# Side-chain changes in a minibinder for a fructose phosphotransferase component

The target is the bacterial fructose-specific phosphotransferase enzyme IIB component.

Target sequence: MDFSLVRVDNRLVHGQIIETWLPFFKATRIVVVNDEVAGSFFRETVIRMAVPREVEVVIYGVEEFGRSQIARRRDEMRTIVLFSGVNDIVRAFEAGFRFHSLNIGNLYSDRCRLQCSPSVCLDDEDIADIRFLLDAGVAVELRSVPSDRPLDFRSLLAGGTGNGF

Starting binder: GMAEFLRRKKEAIKQSKELLAMIEKAGQPKLIAVIKYLIKQTKKVEKPSPKAKDIFLQALFLMLLYSKDKGLKDIVKKLERMIKKFS

Computed backbone of the complex, before any changes:
Amino acid sequence: MDFSLVRVDNRLVHGQIIETWLPFFKATRIVVVNDEVAGSFFRETVIRMAVPREVEVVIYGVEEFGRSQIARRRDEMRTIVLFSGVNDIVRAFEAGFRFHSLNIGNLYSDRCRLQCSPSVCLDDEDIADIRFLLDAGVAVELRSVPSDRPLDFRSLLAGGTGNGF
Amino acid sequence: GMAEFLRRKKEAIKQSKELLAMIEKAGQPKLIAVIKYLIKQTKKVEKPSPKAKDIFLQALFLMLLYSKDKGLKDIVKKLERMIKKFS
């Protein structure tokens, strides 16, 4: 099976994941890919507390995930994969992670350059990392919850390039 | 700047201690452990940190989801007010 969702969200596991995306896909597993969470027993504990008992939670450091069997081989589980930033996705990709589609749910930066939606503002590094993924054949969409219409990132770039600097 | 940060930090600790008292009264050991750790970590923050703020809010959101599942109505209301206040 392909992944049900590969999503970047600064908040990682949040109400949108638990209350909308989990039931929408009937997901049986959440994979959290984040070096700081993987190094923090407390953050792991809080995440596991909030996720329903019937959903498996697996937590990886970024490079560890890219080399993992989950990242490289598909299984029968309906899996949501969560990252907190686009750079970590590129790092996992370089370590062996392959996937077809990226959802950008919530992403902001102090050095915001491009405001894509109320919840998504990208800096220059984000844009470069997304372009890398697009060139690798990964589709990119902006969509906070399943009821939203997805916004294709390529359409946003086409509109943005029309204004110039 | 620093004065605003110190005011918001002091308020976050105050609200978190009020939440701890409510959680202790409700006999919720998992929530007790989380909020005690949050108070400890918040006291360690010495300067404005968007990352520290995000971690704090994430923990409040996750406690809110847990509290809703357990039917802890007063704790839910307190958490909702705190999330609004500190977002």
């Amino acid at each position: 099976m392909d992944f049900s969702l590969v999503r970047v969200d600064n908040r990682l596991v949040h109400g949108q994941i638990i209350e909308t995306w989990l039931p929408f896909f009937k997901a049986t597993r959440i994979v959290v890919v984040n070096d700081e969470v993987a190094g923090s027993f407390f953050r792991e504990t809080v995440i596991r507390m909030a996720v329903p008992r019937e959903v498996e939670v697996v937590i990886y450091g970024v490079e560890e995930f890219g080399r993992s069997q989950i990242a490289r081989r598909r299984d029968e589980m309906r899996t949501i994969v969560l990252f907190s930033g686009v750079n970590d996705i590129v790092r996992a990709f370089e370590a062996g992670f392959r996937f077809h589609s990226l959802n950008i749910g919530n992403l902001y930066s102090d050095r915001c350059r491009l405001q894509c939606s109320p919840s998504v503002c990208l800096d220059d590094e984000d844009i470069a990392d997304i372009r890398f993924l697009l060139d690798a054949g990964v589709a990119v969409e902006l969509r906070s919850v399943p009821s939203d219409r997805p916004l294709d990132f390529r359409s946003l770039l086409a509109g943005g390039t029309g204004n110039g600097f | 700047g620093m004065a605003e940060f110190l005011r918001r930090k002091k308020e976050a600790i105050k609200q978190s201690k009020e939440l701890l008292a409510m959680i202790e009264k409700a006999g919720q050991p998992k929530l007790i452990a989380v909020i005690k750790y949050l108070i400890k970590q918040t006291k360690k923050v010495e300067k404005p940190s968007p990352k520290a703020k995000d971690i704090f809010l994430q923990a409040l959101f996750l406690m809110l989801l847990y509290s809703k599942d357990k039917g802890l109505k007063d704790i839910v209301k307190k958490l909702e007010r705190m999330i609004k206040k500190f977002s």

All structures and binding effects here are predicted by computation, not measured.

## 1. I55L

Ile55 sits in the binder's third helix, with unknown contacts because the starting design has no reliable placement on the target. Does I55L improve predicted binding? No, it makes it worse. The mutant cannot be placed reliably either, so no contact explains the loss.

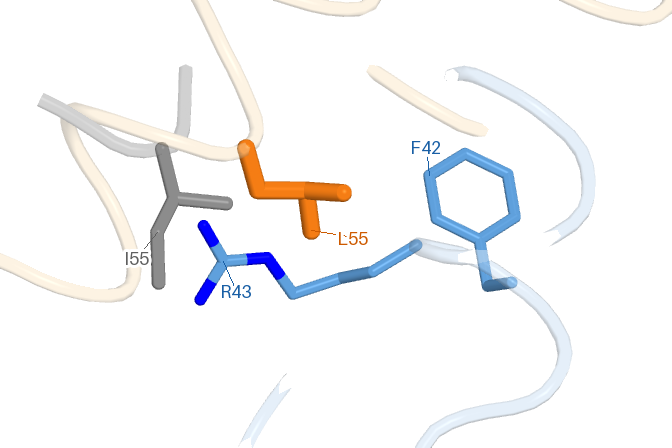
I55L near target Phe42 and Arg43, with the old side chain gray, the new one orange and target residues blue. Dashes in these pictures mark polar contacts in a single prediction; the discussion ignores those that don't recur across predictions.

## 2. L65N

Binder Leu65, also in the third helix, has equally uncertain partners. Does the polar L65N mutant represent an improvement? No, a predicted regression. Its position on the target remains unsettled, leaving the cause open.

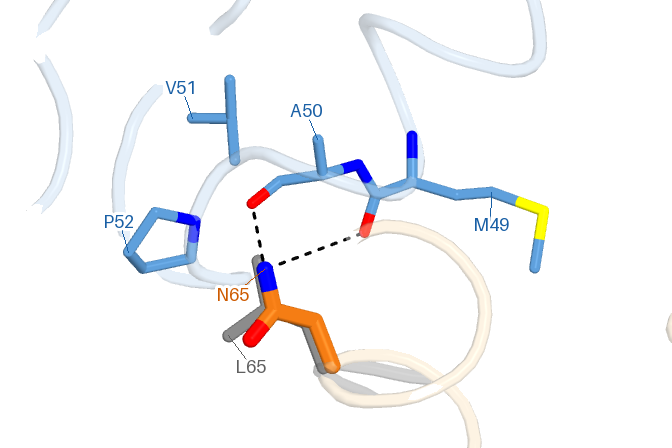
L65N near target Met49, Ala50, Val51 and Pro52, with the old binder overlaid on the new pose.

## 3. Q41L

Gln41 lies in the binder's second helix, again without trustworthy contacts. Is Q41L predicted to bind worse? No, better. The complex now takes a definite shape, with Leu41 against target Phe42, whose ring probably prefers a hydrocarbon neighbour to an amide. This mutant becomes the parent sequence.

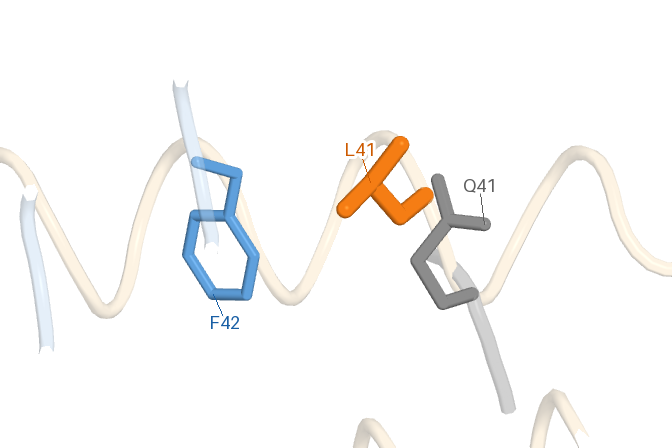
Q41L beside target Phe42.

## 4. L31I

Leu31, in the binder's second helix, rests on target Met49. Should L31I go forward? No, it seems to undermine predicted binding. The binder's placement becomes uncertain again, perhaps because isoleucine, branching next to the backbone, fits this spot less well.

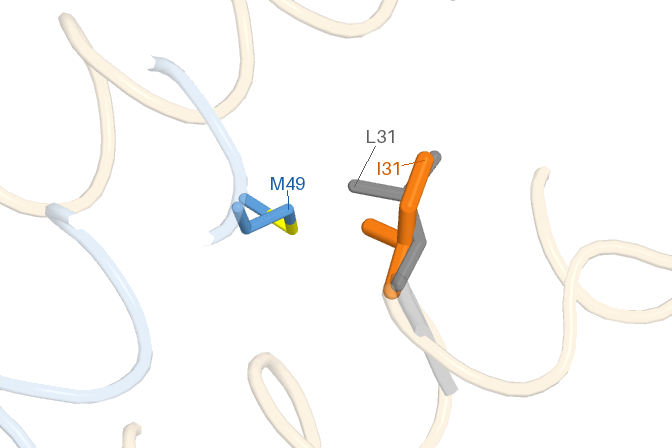
L31I beside target Met49.

## 5. D69R

Asp69, in the binder's third helix, makes no lasting contact with the target. Is D69R beneficial, detrimental or neutral? Strongly beneficial, by prediction. Arg69 hydrogen-bonds to the backbone of target Met49 and Ala50 and lies against Pro52. Arginine likely supplies the reach and hydrogen-bond donors that aspartate lacks, suiting exposed carbonyls at the end of a target helix. The change is kept.

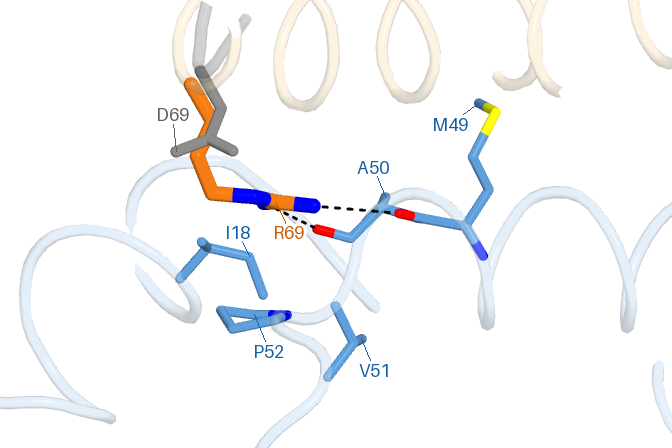
D69R with target Ile18, Met49, Ala50, Val51 and Pro52.

## 6. F61E

Phe61, in the binder's third helix, covers target His14 and Gly15. Should we expect F61E to boost binding? Yes, a boost is predicted. Glu61 forms a salt bridge with target Arg11, and binder Leu65 gains contact with target Glu19. The charge pairing plausibly outweighs the lost ring, and F61E joins the parent sequence.

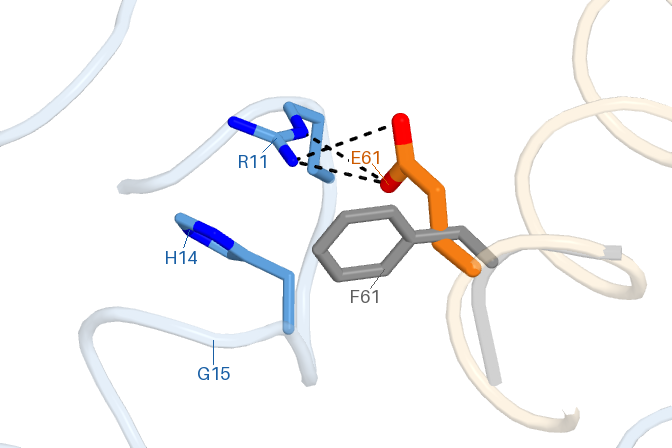
F61E with target Arg11, His14 and Gly15.

## 7. L62P

Leu62, midway along the binder's third helix, nestles among target Val13, Val46, Ile47 and Ala50. Does L62P improve predicted binding? No, it makes it far worse. Pro62 keeps only Val46 and Ala50 as partners, and binder Lys30 and Met63 leave target Met49. Proline, lacking a backbone amide hydrogen, probably distorts the binding helix.

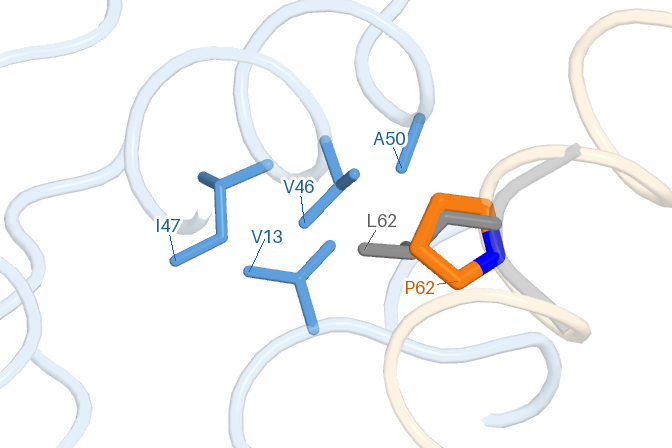
L62P among target Val13, Val46, Ile47 and Ala50.

## 8. R69M

Binder Arg69 holds the backbone of target Met49 and Ala50. Is the R69M mutant an improvement? No, a computed regression. Met69 only grazes target Met49. Its side chain cannot donate those hydrogen bonds, which suggests that length alone is not enough.

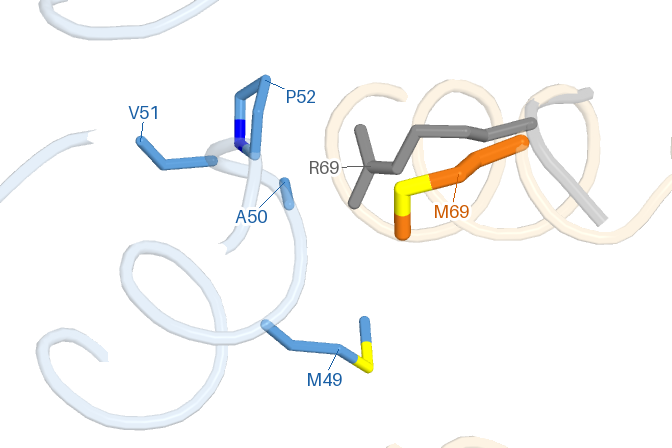
R69M near target Met49, Ala50, Val51 and Pro52.

## 9. L38F/Q58H/A59L/R69V

Binder Leu38 (second helix) and Ala59 (third) touch target Phe42. Binder Gln58 hydrogen-bonds to target Arg43 and the Arg11 backbone, while binder Arg69 holds the target's Met49 and Ala50 backbone. Is L38F/Q58H/A59L/R69V predicted to bind worse? Yes, far worse.

His58 bonds to the backbone of target Arg11 and Val13, and Leu59 adds target Val46, but Phe38 and Val69 make no stable contact. Losing the arginine probably contributes, though the blame cannot be divided among four changes.

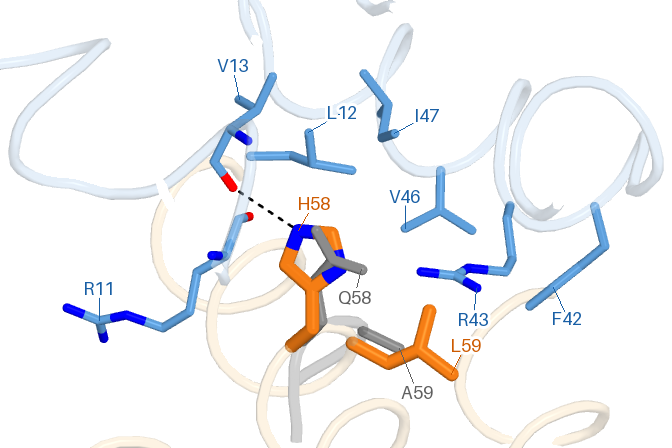
Q58H/A59L with target Arg11, Val13, Phe42, Arg43, Val46 and Ile47.

## 10. L62K

Binder Leu62 occupies the nonpolar patch of target Val13, Val46, Ile47 and Ala50. Should L62K be carried forward? No, it severely undermines predicted binding. Lys62 keeps those neighbours and bonds to the backbone of target Arg11 and Val13, but binder Gln58 loses its bonds to target Arg11 and Arg43. Burying a charge likely costs more than the new bonds repay.

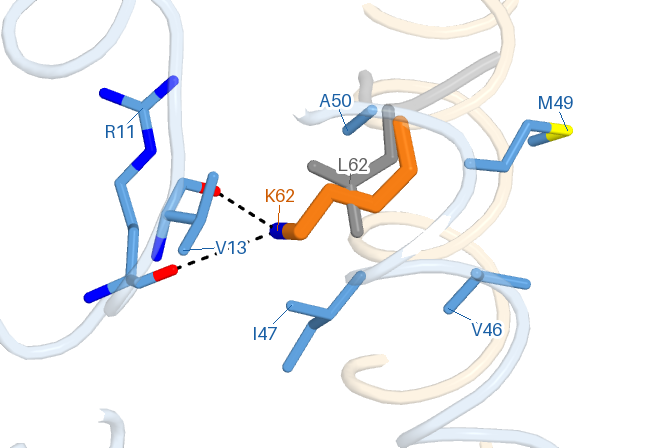
L62K among target Arg11, Val13, Val46, Ile47 and Ala50.

## 11. Y66M

Tyr66, in the binder's third helix, leans on target Met49. Would you call Y66M beneficial, detrimental or neutral? Sharply detrimental, in the prediction. Met66 reaches target Ala50 as well as Met49, yet binder Leu31 and Met63 lose target Met49, and binder Leu38 loses target Phe42. The rigid ring may organize the surrounding packing.

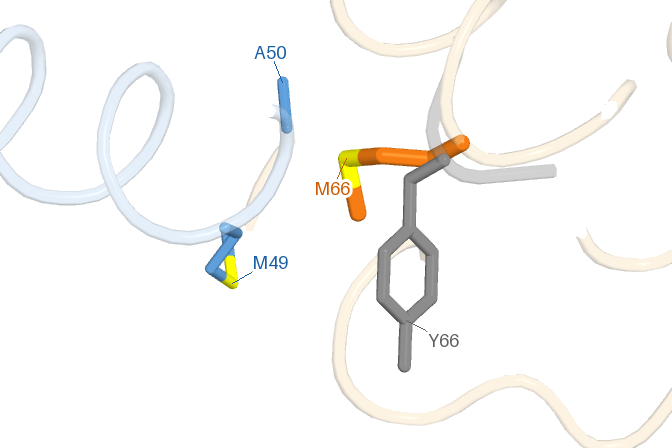
Y66M beside target Met49 and Ala50.

## 12. R69W

Return to binder Arg69 and its bonds to the backbone of target Met49 and Ala50. Should we expect R69W to boost binding? No, expect a decline. Trp69 finds no lasting partner, and binder Leu65 slips off target His14. Bulk is apparently no substitute for a flexible hydrogen-bond donor.

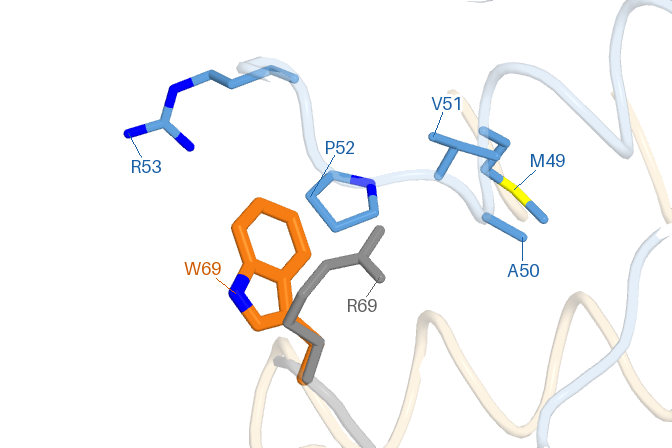
R69W near target Met49, Ala50, Pro52 and Arg53.

## 13. L38F/L41V/K51Y/I55D

Binder Leu38 and Leu41 meet target Phe42. In the binder's third helix, Lys51 forms a salt bridge with target Glu36, and Ile55 touches target Arg43. Does L38F/L41V/K51Y/I55D improve predicted binding? No, it makes it much worse. Of the new residues, only Phe38 stays engaged, on target Phe42. The lost packing and charge pairing probably add up, but no single change is isolated.

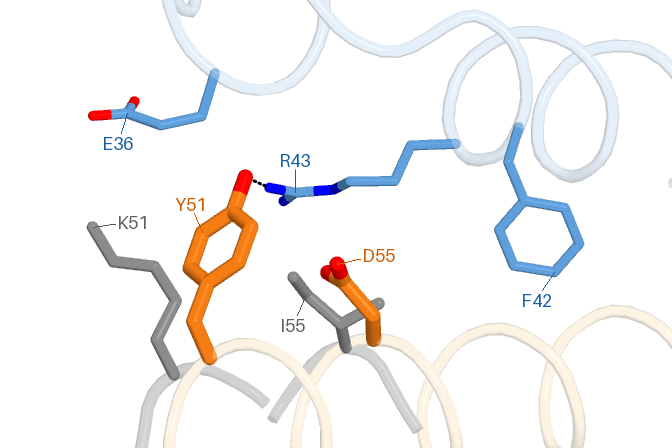
K51Y/I55D with target Glu36, Phe42 and Arg43.

## 14. K51H

Now take binder Lys51 alone, paired with target Glu36. Does K51H represent an improvement? No, predicted binding is neither better nor worse. His51 lies against the same glutamate and hydrogen-bonds to it, which may offset the lost salt bridge. The parent sequence keeps lysine.

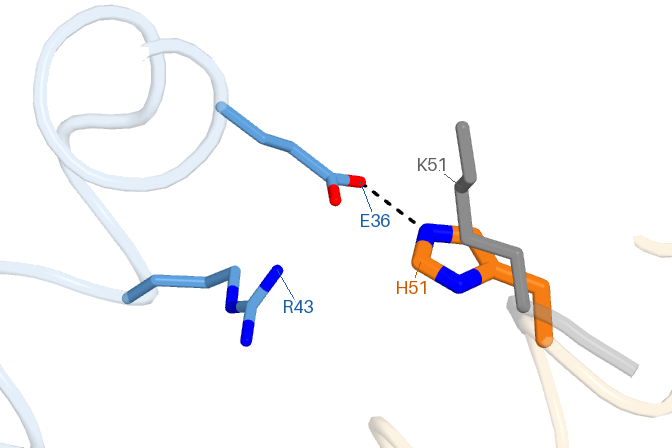
K51H with target Glu36 and Arg43.

## 15. L65E

Binder Leu65 now spans target His14, Gly15, Ile18 and Glu19. Is L65E predicted to bind worse? No, about equally. Glu65 keeps all those partners but His14, while bringing its negative charge near that of target Glu19. The contacts do not explain why this is tolerated. Leucine stays.

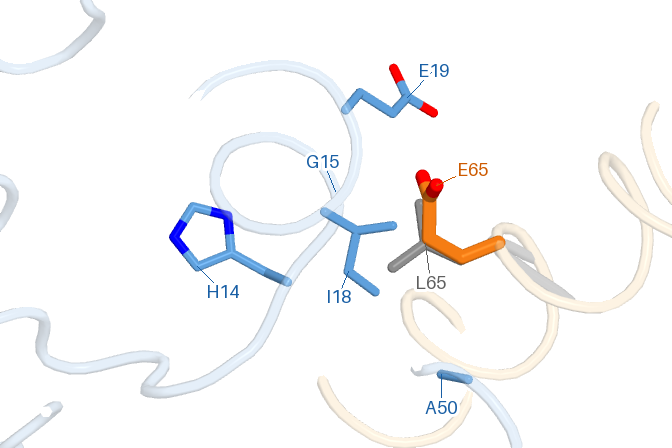
L65E among target His14, Gly15, Ile18 and Glu19.

## 16. L31W

Binder Leu31 still rests on target Met49. Should L31W go into the parent sequence? No, it seems to weaken modelled binding. Trp31 adds target Val46, but binder Val34 loses target Val46 and Met49, and binder Met63 also loses Met49. The large ring probably crowds its neighbours. Together with the isoleucine result, this suggests that leucine's shape matters.

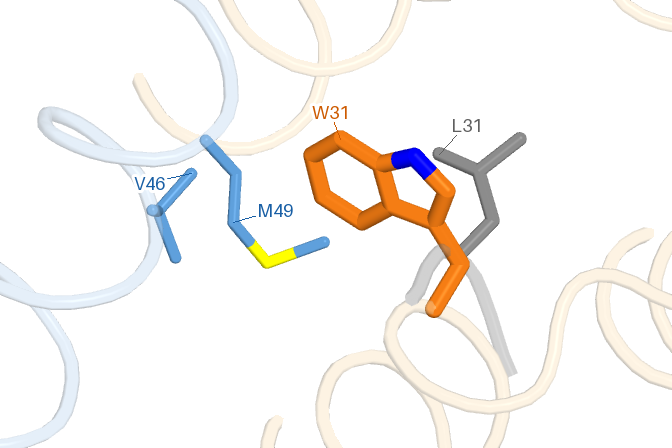
L31W beside target Val46 and Met49.

## 17. Y37E/V45E/D54L/L62A

Binder Tyr37 (second helix) touches target Phe42, while binder Val45 (a loop) and Asp54 (third helix) have no regular partners. Binder Leu62 meets target Val13, Val46, Ile47 and Ala50. Is Y37E/V45E/D54L/L62A beneficial, detrimental or neutral? Beneficial, as computed, and all four changes are kept.

Glu37 still touches target Phe42, Glu45 remains free, and Leu54 just brushes target Asn10. Ala62 sits against target Val46, Met49 and Ala50, and binder Ala59 shifts from target Phe42 to Val46. Small, uncharged and helix-friendly, alanine at 62 may let the helix settle differently, but no one change can claim the gain.

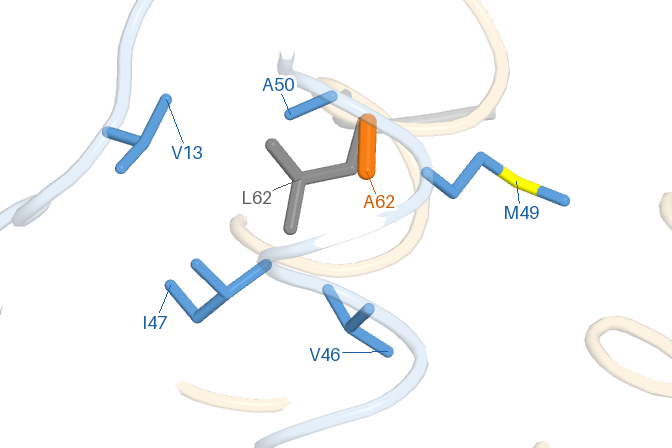
L62A among target Val13, Val46, Ile47, Met49 and Ala50.

## 18. A26G

Ala26, in the binder's first helix, has no persistent target contact. Should we expect A26G to boost binding? No, expect about the same. Gly26 is just as uninvolved, which probably explains the indifference, and alanine is retained.

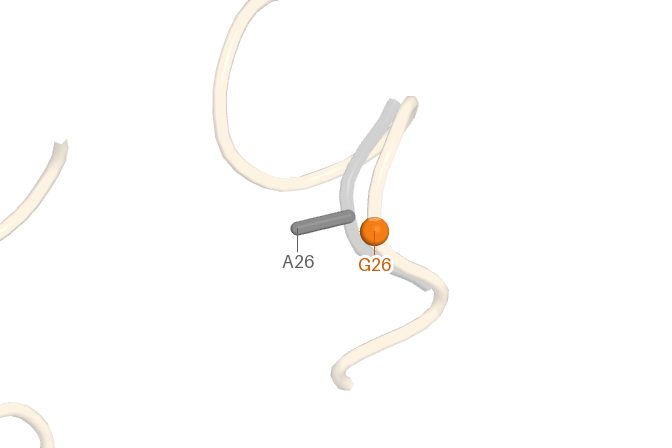
A26G, with no target residue near enough to draw.

## What the predictions favor

The best design overall is mutant 17, which carries Y37E/Q41L/V45E/D54L/F61E/L62A/D69R and is predicted to bind far better than the start.

Final binder: GMAEFLRRKKEAIKQSKELLAMIEKAGQPKLIAVIKELIKLTKKEEKPSPKAKLIFLQALEAMLLYSKRKGLKDIVKKLERMIKKFS

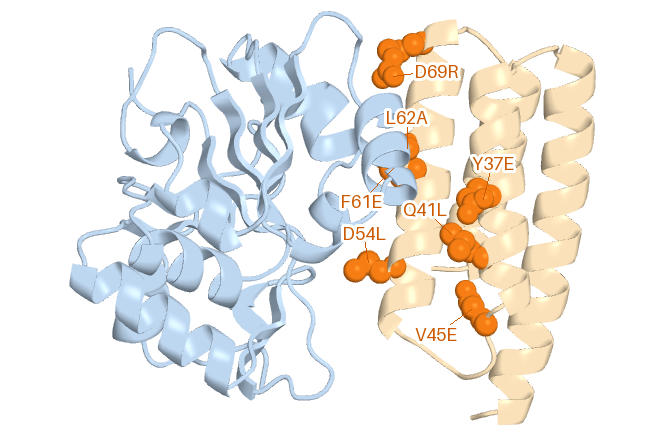
The final complex, with the target pale blue, the binder pale orange and side chains that differ from the start as orange spheres.

The predictions favor a largely nonpolar face, built from the binder's second and third helices, over target Phe42, Val46, Met49 and Ala50. Binder Val34, Leu38 and Leu41 cover the phenylalanine, while binder Leu31, Met63 and the aromatic Tyr66 gather around the methionine. Binder position 62 suits a nonpolar helix former, either leucine or, alongside its companion changes, alanine.

Around this face, the clearest preference is arginine at binder position 69, donating hydrogen bonds to the target backbone. Glutamate is favored over phenylalanine at 61, although in the final complex it touches target His14 and bonds to the Gly15 backbone instead of pairing with Arg11. Binder Gln58 bonds to target Arg11 and Arg43, binder Lys68 pairs with target Glu19, and lysine or histidine at binder position 51 serves target Glu36.

In the binder, the predictions argue against proline or lysine at 62, isoleucine or tryptophan at 31, methionine at 66, and hydrophobic replacements for Arg69. They also counsel judging each change by the whole interface, since a side chain can gain contacts while its neighbours lose theirs.